The target is a DUF86 domain-containing protein from Bacteroidota.

Target sequence: MKGRFGDNARIEHIKECILEIETAMAGQSYEQFLENHVLRIAVVKWLEIIGEAANHISTELKERSTEIEWNKIISLRNIVVHEYFGINYHIIWEAATIFLNDLKIKIERINN

Starting nanobody, numbered sequentially rather than by an antibody scheme: EVQLVESGGGLVQAGGSLRLSCVASGITLEDYAAAWYRQPPGNERDWVATIWGDVTSSADSVKGRFTVSRDNAKNTLYLQMNSLEPEDTATYYCWDDNKEIWGQGTLVTVSS

Predicted complex (target, then binder):
Amino acid sequence: MKGRFGDNARIEHIKECILEIETAMAGQSYEQFLENHVLRIAVVKWLEIIGEAANHISTELKERSTEIEWNKIISLRNIVVHEYFGINYHIIWEAATIFLNDLKIKIERINN
Amino acid sequence: EVQLVESGGGLVQAGGSLRLSCVASGITLEDYAAAWYRQPPGNERDWVATIWGDVTSSADSVKGRFTVSRDNAKNTLYLQMNSLEPEDTATYYCWDDNKEIWGQGTLVTVSS
Repeated sequence: MKGRFGDNARIEHIKECILEIETAMAGQSYEQFLENHVLRIAVVKWLEIIGEAANHISTELKERSTEIEWNKIISLRNIVVHEYFGINYHIIWEAATIFLNDLKIKIERINN
Repeated sequence: EVQLVESGGGLVQAGGSLRLSCVASGITLEDYAAAWYRQPPGNERDWVATIWGDVTSSADSVKGRFTVSRDNAKNTLYLQMNSLEPEDTATYYCWDDNKEIWGQGTLVTVSS
């Protein structure tokens, strides 16, 4: 019951979050990103959502879409926020700018 | 059995170096995130460093002195620790995002 229909909803949720991040990050430099607390919180939350959605994608879909780095996406759910003293600004920036641009292209190619 | 086994700890003089290893068995590290934490005597576990794909980040307290790396072919996470200080004395743990599990820890003692 959960298979292809559940996967489709999760894929669409990932696409929506990518678009939100892309829009929010448009024209931003790394320095501007570091100075904008509200932007950083929003991007972190969207990355976390992307990772959690990917974690629930079926093994079948993951196995037939091997160009997508599913394990790396899944880890977004945990690695962008560190407790109390740790902030992964560099990882967040790399994910939001370089990694997601590549993912956007690949995820549009998924056939269900 | 799924486990992470840290090694490479020991007694070292201040200013010295150690390289810690974390070998995963029963799981693959692959492109999941992985991290090092440490627990100083009588204190809580603190984040040390994270690796996500080729991107790394480390706590300010160890920046420039500690380097995390990973060898997926050997299913092993490393922590190169240079310029060690007595305050680096702790039990060091590796953490794996794939199964969200901890290793047993390896003790590092830095003497003045």

All structures and outcomes here are computed predictions, with no experimental test behind them.

The first mutant changes the binder's Tyr32 to Asn, Ala34 to Leu and Ser57 to Asp. Tyr32, in CDR1, hydrogen-bonds to target Asn71, and Ala34 has no steady contact. Ser57, in CDR2, bonds to target Asn88 and rests against Ile91. Predicted binding is improved, and this mutant becomes the parent. Asp57 hydrogen-bonds to the backbone of target Tyr89 and His90, while binder Thr50 picks up a bond to Asn88. Asn32 only grazes the target and Leu34 stays off it. A carboxylate suits exposed backbone amides at the start of a helix, so Asp57 is a plausible contributor, though its effect is not isolated.

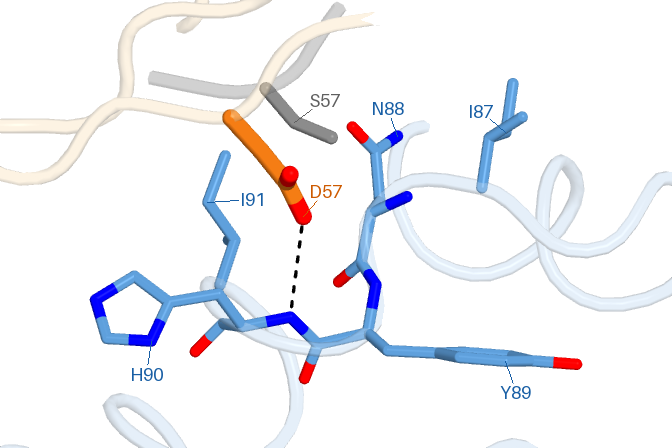
Ser57 to Asp beside target Asn88, Tyr89, His90 and Ile91, with the old side chain gray, the new one orange and target residues blue. The close-ups each come from a single predicted structure, whose polar contacts are dashed; the discussion ignores those that don't recur across predictions.

Next come Asn32 to Tyr and, in CDR3, Asp97 to Asn. Asn32 brushes target Asn71, and Asp97 contacts target Asn78, bonding through its own backbone. Computed binding goes down. Tyr32 lies against Asn71 and Asn97 adds bonds to the backbone of target Ser75 and Asn78, but binder Asn98 loses contacts and Glu100 loses its salt bridge to target Arg77. These losses may outweigh the gains.

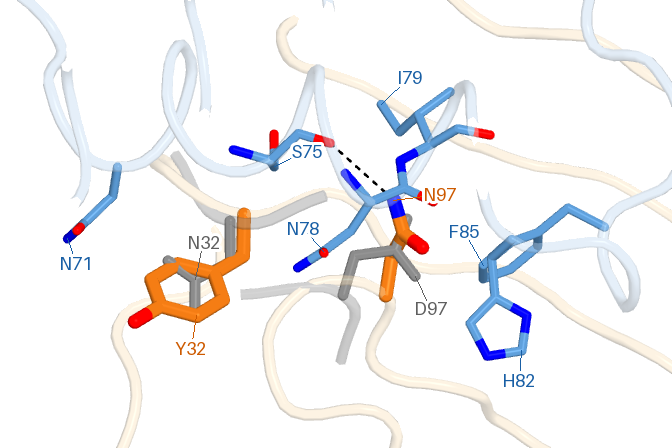
Asp97 to Asn and Asn32 to Tyr, with target Asn71, Ser75 and Asn78.

Trp52 to Ser is paired with Asp97 to Asn. Trp52, in CDR2, nestles among target Lys72, Leu76, Ile79, Ile91, Ala95 and Phe99, bonding to Ser75 and the Lys72 backbone. Asp97 sits against target Asn78. This mutant is expected to be a far weaker binder, and it cannot be placed reliably on the target. Serine probably leaves the largely hydrophobic pocket unfilled.

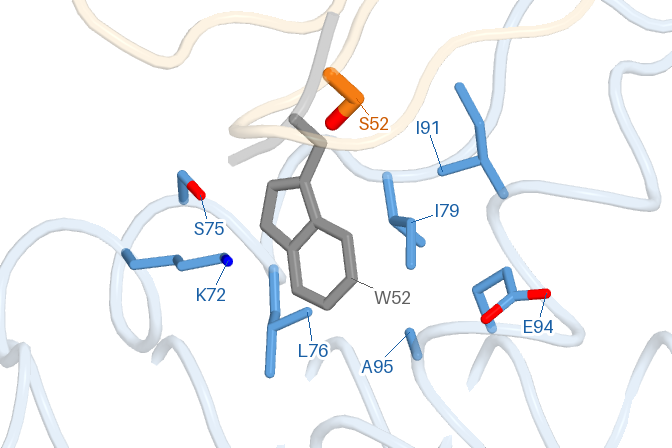
Trp52 to Ser among target Lys72, Leu76, Ile79 and Ile91.

This mutant combines Gly53 to Glu, Asp57 to Lys and Glu100 to Tyr. Gly53 skims target Lys72, Asp57 holds the backbone of target Tyr89 and His90, and Glu100, in CDR3, pairs with target Arg77 and bonds to Asn78. Predicted binding is greatly reduced, with no dependable pose. Lysine cannot accept hydrogen bonds from backbone amides and tyrosine cannot keep the salt bridge, so either could be responsible.

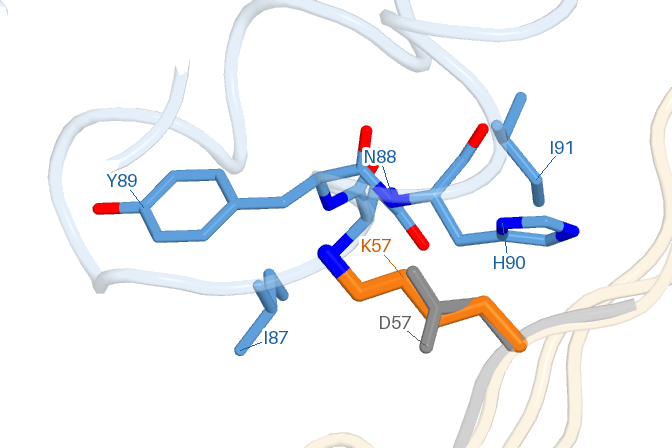
Asp57 to Lys, overlaid on the parent's pose, near target Asn88, Tyr89 and His90.

Ala33 to Asn alters a CDR1 residue in light contact with target Ser75 and Ile79. The mutant is less likely to bind, by the model. Asn33 bonds to the Ser75 backbone, but binder Asp97 and Asn98 lose hydrogen bonds and Glu100 its salt bridge. The larger side chain may nudge CDR3 out of place.

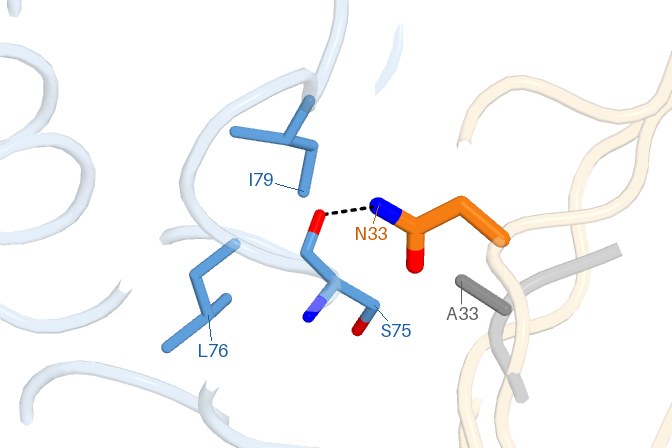
Ala33 to Asn beside target Ser75, Leu76 and Ile79.

CDR2 now takes Trp52 to Met, Gly53 to Trp and Val55 to Phe. Trp52 fills the pocket, Gly53 lies by target Lys72, and Val55 leans on target Ile91 and Glu94. Computed binding goes down sharply. The pose shifts: Trp53 takes over much of the pocket, Met52 keeps only Ile91, and Phe55 only Glu94. Binder Asp97 leaves target Asn78, suggesting that moving the indole along the loop puts the rest of the interface out of register.

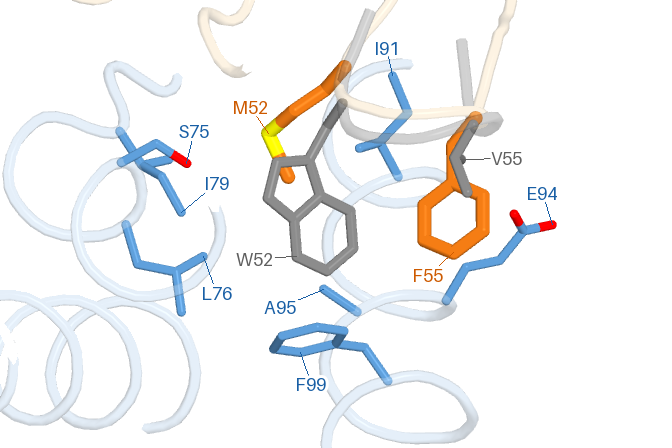
Trp52 to Met and Val55 to Phe, with target Leu76, Ile91, Glu94 and Phe99.

Asp31 to Ser, Asp57 to Glu and Glu100 to Pro go in together. Asp31, in CDR1, sits near the like-charged target Glu69, Asp57 bonds to the target backbone, and Glu100 pairs with target Arg77. A much weaker binder is expected. Ser31 meets target Asn71 and Glu57 keeps the aspartate's contacts, but Pro100 has no steady partner and binder Asn98 loses its hold on target Asn71 and Ser75. Disruption of CDR3 is a likely cause.

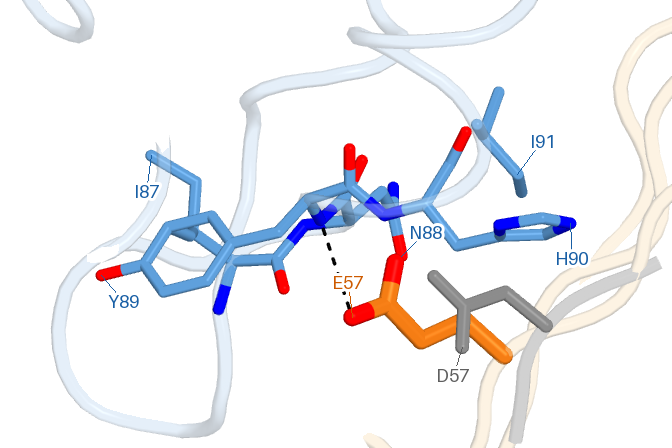
Asp57 to Glu next to target Asn88, Tyr89, His90 and Ile91.

Trp52 to Phe and Asp57 to Glu are conservative mutations of the pocket residue and of the residue bonding to target Tyr89 and His90. Predicted binding is severely reduced, and no trustworthy pose emerges. Since Glu57 kept its bonds in the previous mutant, suspicion falls on phenylalanine, which is smaller than tryptophan and lacks its ring NH.

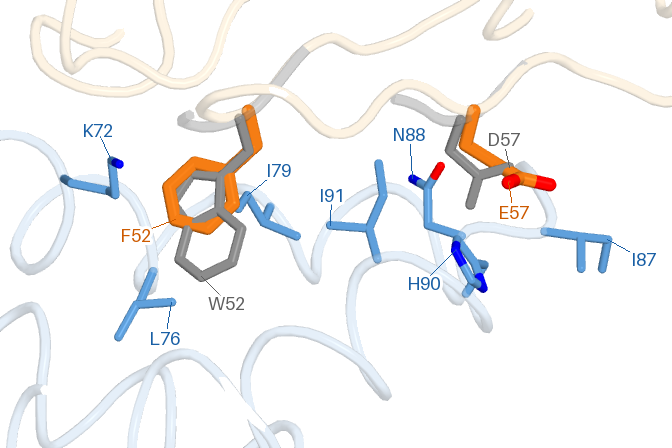
Trp52 to Phe and Asp57 to Glu, with target Lys72, Leu76, Asn88 and Ile91.

The next mutations are Asp31 to Glu, Ala33 to Pro and Val55 to Asp. Asp31 lies near target Glu69, Ala33 by target Ser75 and Ile79, and Val55 against target Ile91 and Glu94. By the model, this mutant is far less likely to bind, and its placement is uncertain. Asp55 would put a negative charge beside Glu94, and proline may distort CDR1.

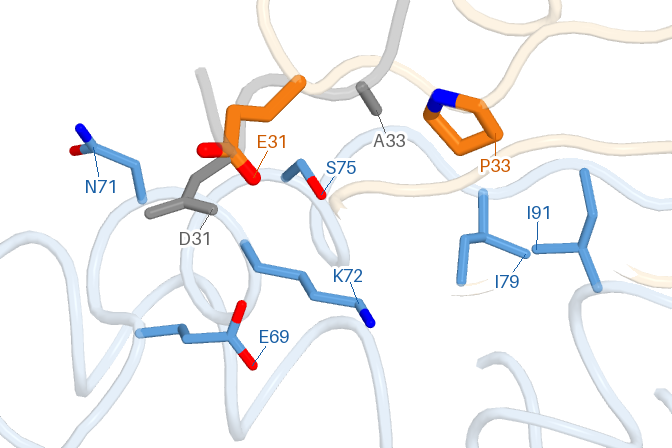
Asp31 to Glu and Ala33 to Pro near target Glu69, Asn71, Ser75 and Ile79.

Thr50 to Ala and Thr56 to Val, both in CDR2, accompany Glu100 to Gln. Thr50 bonds to target Asn88 and touches Ile91, Thr56 grazes target His90 and Ile91, and Glu100 engages target Arg77 and Asn78. Computed binding goes down steeply. All three new residues make only faint contact. Losing the Asn88 bond, the salt bridge or both could explain the drop.

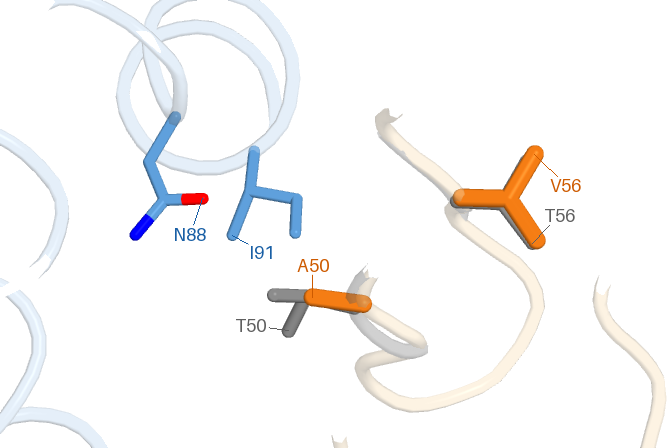
Thr50 to Ala and Thr56 to Val beside target Asn88 and Ile91.

Trp52 to Asp and Asp97 to Glu change the residues at the target's pocket and at its Asn78. Predicted binding is greatly reduced, and the model finds no convincing arrangement. Burying a short, charged side chain among hydrophobic residues is probably costly. The effect of Glu97 cannot be separated out.

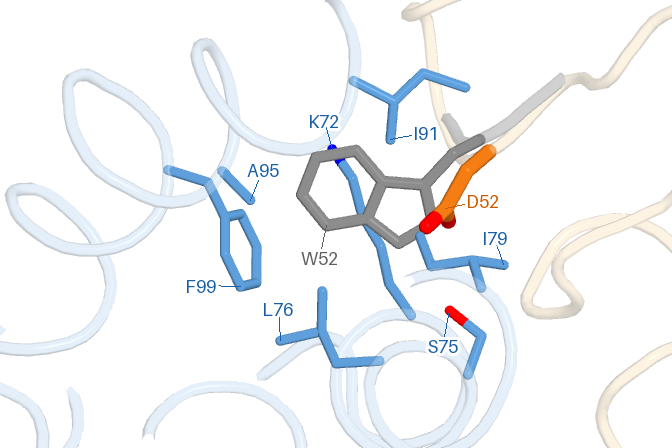
Trp52 to Asp, overlaid on the parent's pose, among target Leu76, Ile79, Ile91 and Phe99.

Another mutant carries Glu30 to Lys, Val55 to Leu and Glu100 to Arg. Glu30, in CDR1, just reaches target Asn71, Val55 contacts target Ile91 and Glu94, and Glu100 pairs with target Arg77. It is expected to bind much more weakly. Lys30 has no steady contact and Leu55 loses Ile91. Arg100 still bonds to target Asn78 but brings a positive charge close to Arg77, probably turning attraction into repulsion.

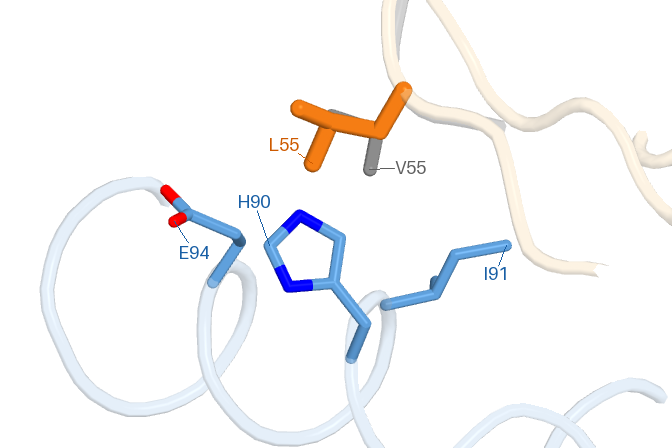
Val55 to Leu with target His90, Ile91 and Glu94.

Thr50 to Ser is combined with Thr56 to Val. Thr50 contacts target Asn88 and Ile91, while Thr56 skirts target His90 and Ile91. Predicted binding is essentially unchanged, and the parent stays. Ser50 gives up Ile91 but keeps the Asn88 hydrogen bond, so the hydroxyl may be what matters. Val56 appears tolerated, which points to Ala50 or Gln100 in the earlier mutant that shared it.

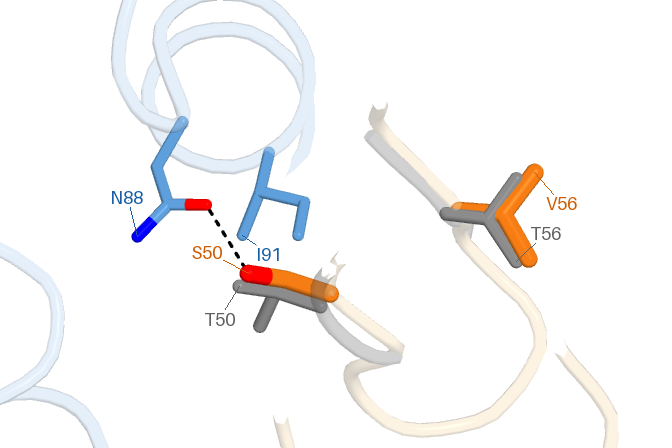
Thr50 to Ser and Thr56 to Val beside target Asn88 and Ile91.

Trp52 to Thr, on its own, replaces the ring lodged among target Leu76, Ile79, Ile91 and their neighbors. Computed binding goes down drastically, leaving no reliable pose. Here the loss belongs to binder position 52 alone, presumably because threonine is too short to span the pocket.

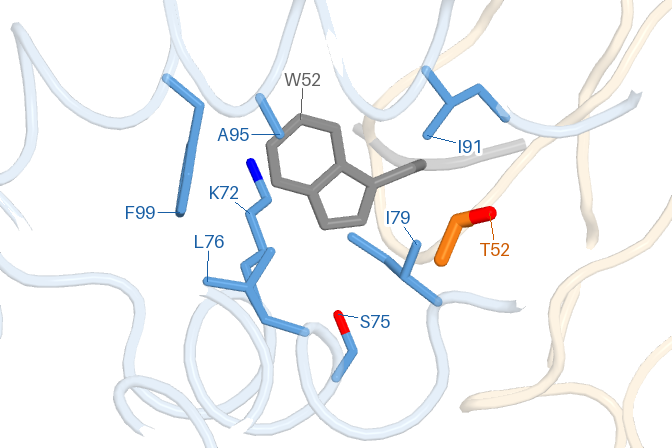
Trp52 to Thr among target Lys72, Leu76, Ile79, Ile91 and Phe99.

Asp97 to Asn is now made singly, at the residue lying against target Asn78. The mutant is more likely to bind, by the model, and becomes the parent. Asn97 keeps the old contacts and bonds to the backbone of target Ser75, as binder Asn98 now does too. Binder Asp31 also reaches target Lys72. The likely advantage is that an amide can donate a hydrogen bond to a backbone carbonyl, which a carboxylate cannot. The earlier mutants containing Asn97 therefore seem to have suffered from Tyr32 and Ser52.

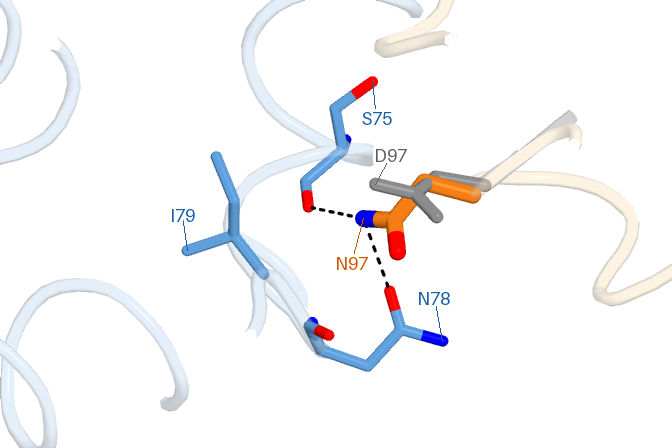
Asp97 to Asn with target Ser75, Asn78 and Ile79.

Asn32 to Gln lengthens a side chain that lightly touches target Asn71 and Ser75. Predicted binding is reduced. Gln32 finds no steady partner, binder Asp31 leaves target Lys72, and the backbone of binder Ala33 loses its bond to Ser75, although Trp52 gains one. The extra length may unsettle CDR1.

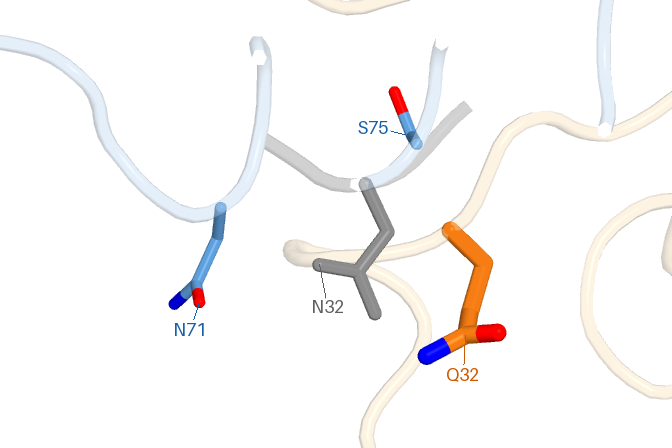
Asn32 to Gln near target Asn71 and Ser75.

Asp31 to Leu replaces an acid that lies against target Lys72 and close to target Glu69. This mutant is expected to be a far weaker binder. Leu31 rests on target Asn71 instead, and binder Ala33 and Asn98 lose hydrogen bonds to target Ser75. Relieving the repulsion from Glu69 apparently does not repay losing an acid beside the lysine.

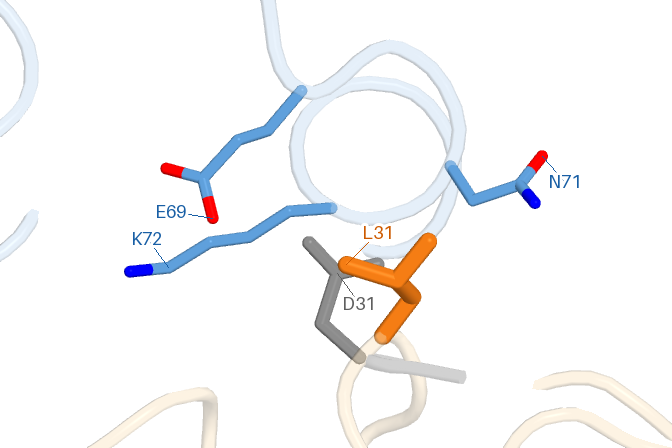
Asp31 to Leu with target Glu69, Asn71 and Lys72.

Glu30 to Pro, Asp31 to Lys and Asn97 to Leu are made together. In this parent Glu30 bonds to target Asn71, Asp31 touches target Lys72, and Asn97 bonds to target Ser75 and Asn78. Computed binding goes down a long way. Pro30 loses contact, Lys31 hardly reaches target Glu69, and Leu97 keeps Asn78 but loses the Ser75 bond. Binder Ala33 and Asn98 also lose bonds to Ser75, so a thinner polar network is the probable cause.

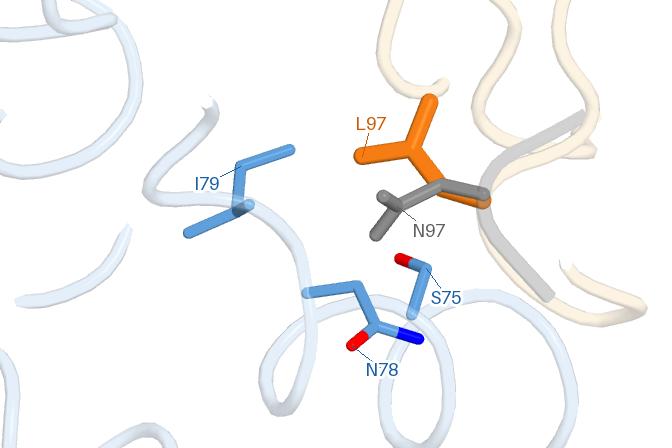
Asn97 to Leu beside target Ser75, Asn78 and Ile79.

Gly53 to Asn comes with Asn98 to Asp. Gly53 scarcely meets target Lys72, while Asn98, in CDR3, bonds to target Ser75 and the Asn71 backbone. Predicted binding is improved, and both mutations are kept. Asn53 hydrogen-bonds to Lys72 and lies against target Phe99. Asp98 bonds to target Ser75 and Asn78, although binder residues 97 and 98 give up their bonds to the Ser75 backbone. Binder Asp31 is no longer close to target Glu69. Added contact at the pocket's rim and the rearranged CDR3 bonds may both contribute.

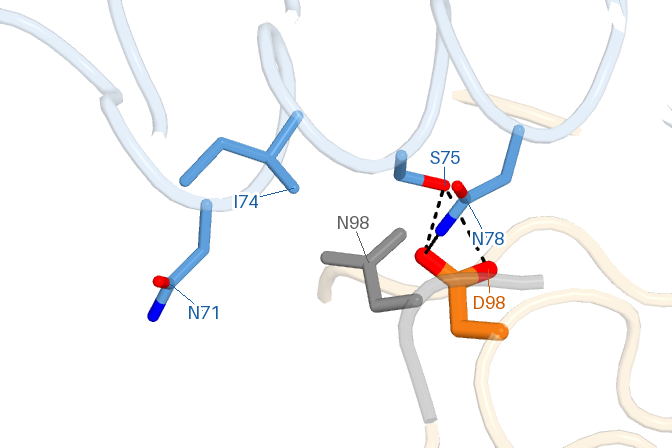
Asn98 to Asp with target Asn71, Ile74, Ser75 and Asn78.

This last mutant is the best design overall and is expected to be a far stronger binder than the starting nanobody. It carries Tyr32 to Asn, Ala34 to Leu, Gly53 to Asn, Ser57 to Asp, Asp97 to Asn and Asn98 to Asp, and its interface is predicted with confidence.

Final sequence: EVQLVESGGGLVQAGGSLRLSCVASGITLEDNALAWYRQPPGNERDWVATIWNDVTDSADSVKGRFTVSRDNAKNTLYLQMNSLEPEDTATYYCWDNDKEIWGQGTLVTVSS

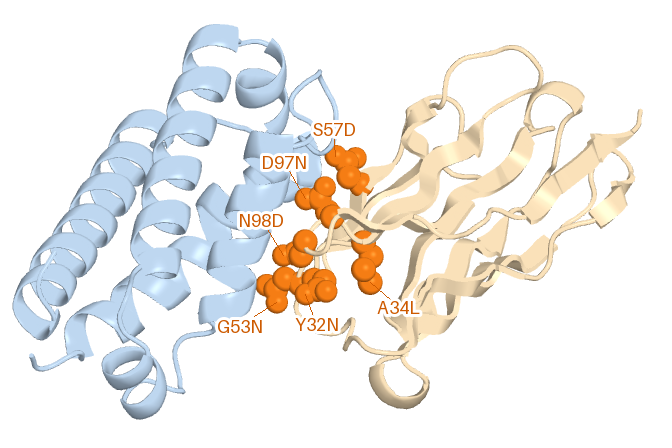
The whole final complex, with the target pale blue, the binder pale orange and side chains that differ from the start as orange spheres.

Against this target, the predictions favor tryptophan at binder position 52, filling the pocket formed by target Lys72, Leu76, Ile79, Ile91, Ala95 and Phe99. Around it they favor Asn53 at the rim, a compact Val55 against target Ile91, a hydroxyl at position 50 for target Asn88, and Asp57 for the backbone of target Tyr89 and His90. In CDR3 they favor Asn97 and Asp98 facing target Ser75 and Asn78, and keeping Glu100, which pairs with target Arg77 in earlier designs and bonds to target His82 in the final one. In CDR1 they favor an acidic Asp31, a short polar Asn32 and a small Ala33. Single mutations support the choices at binder positions 31, 32, 33, 52 and 97, while the rest are inferred from combinations.

The predictions argue against smaller residues at binder position 52, larger ones at 32 or 33, and leucine at 31. Less directly, they also disfavor positive charge at 57 or 100, negative charge at 55, and proline in the contacting loops. A new hydrogen bond seems worth little when it costs neighboring residues their hold on the target.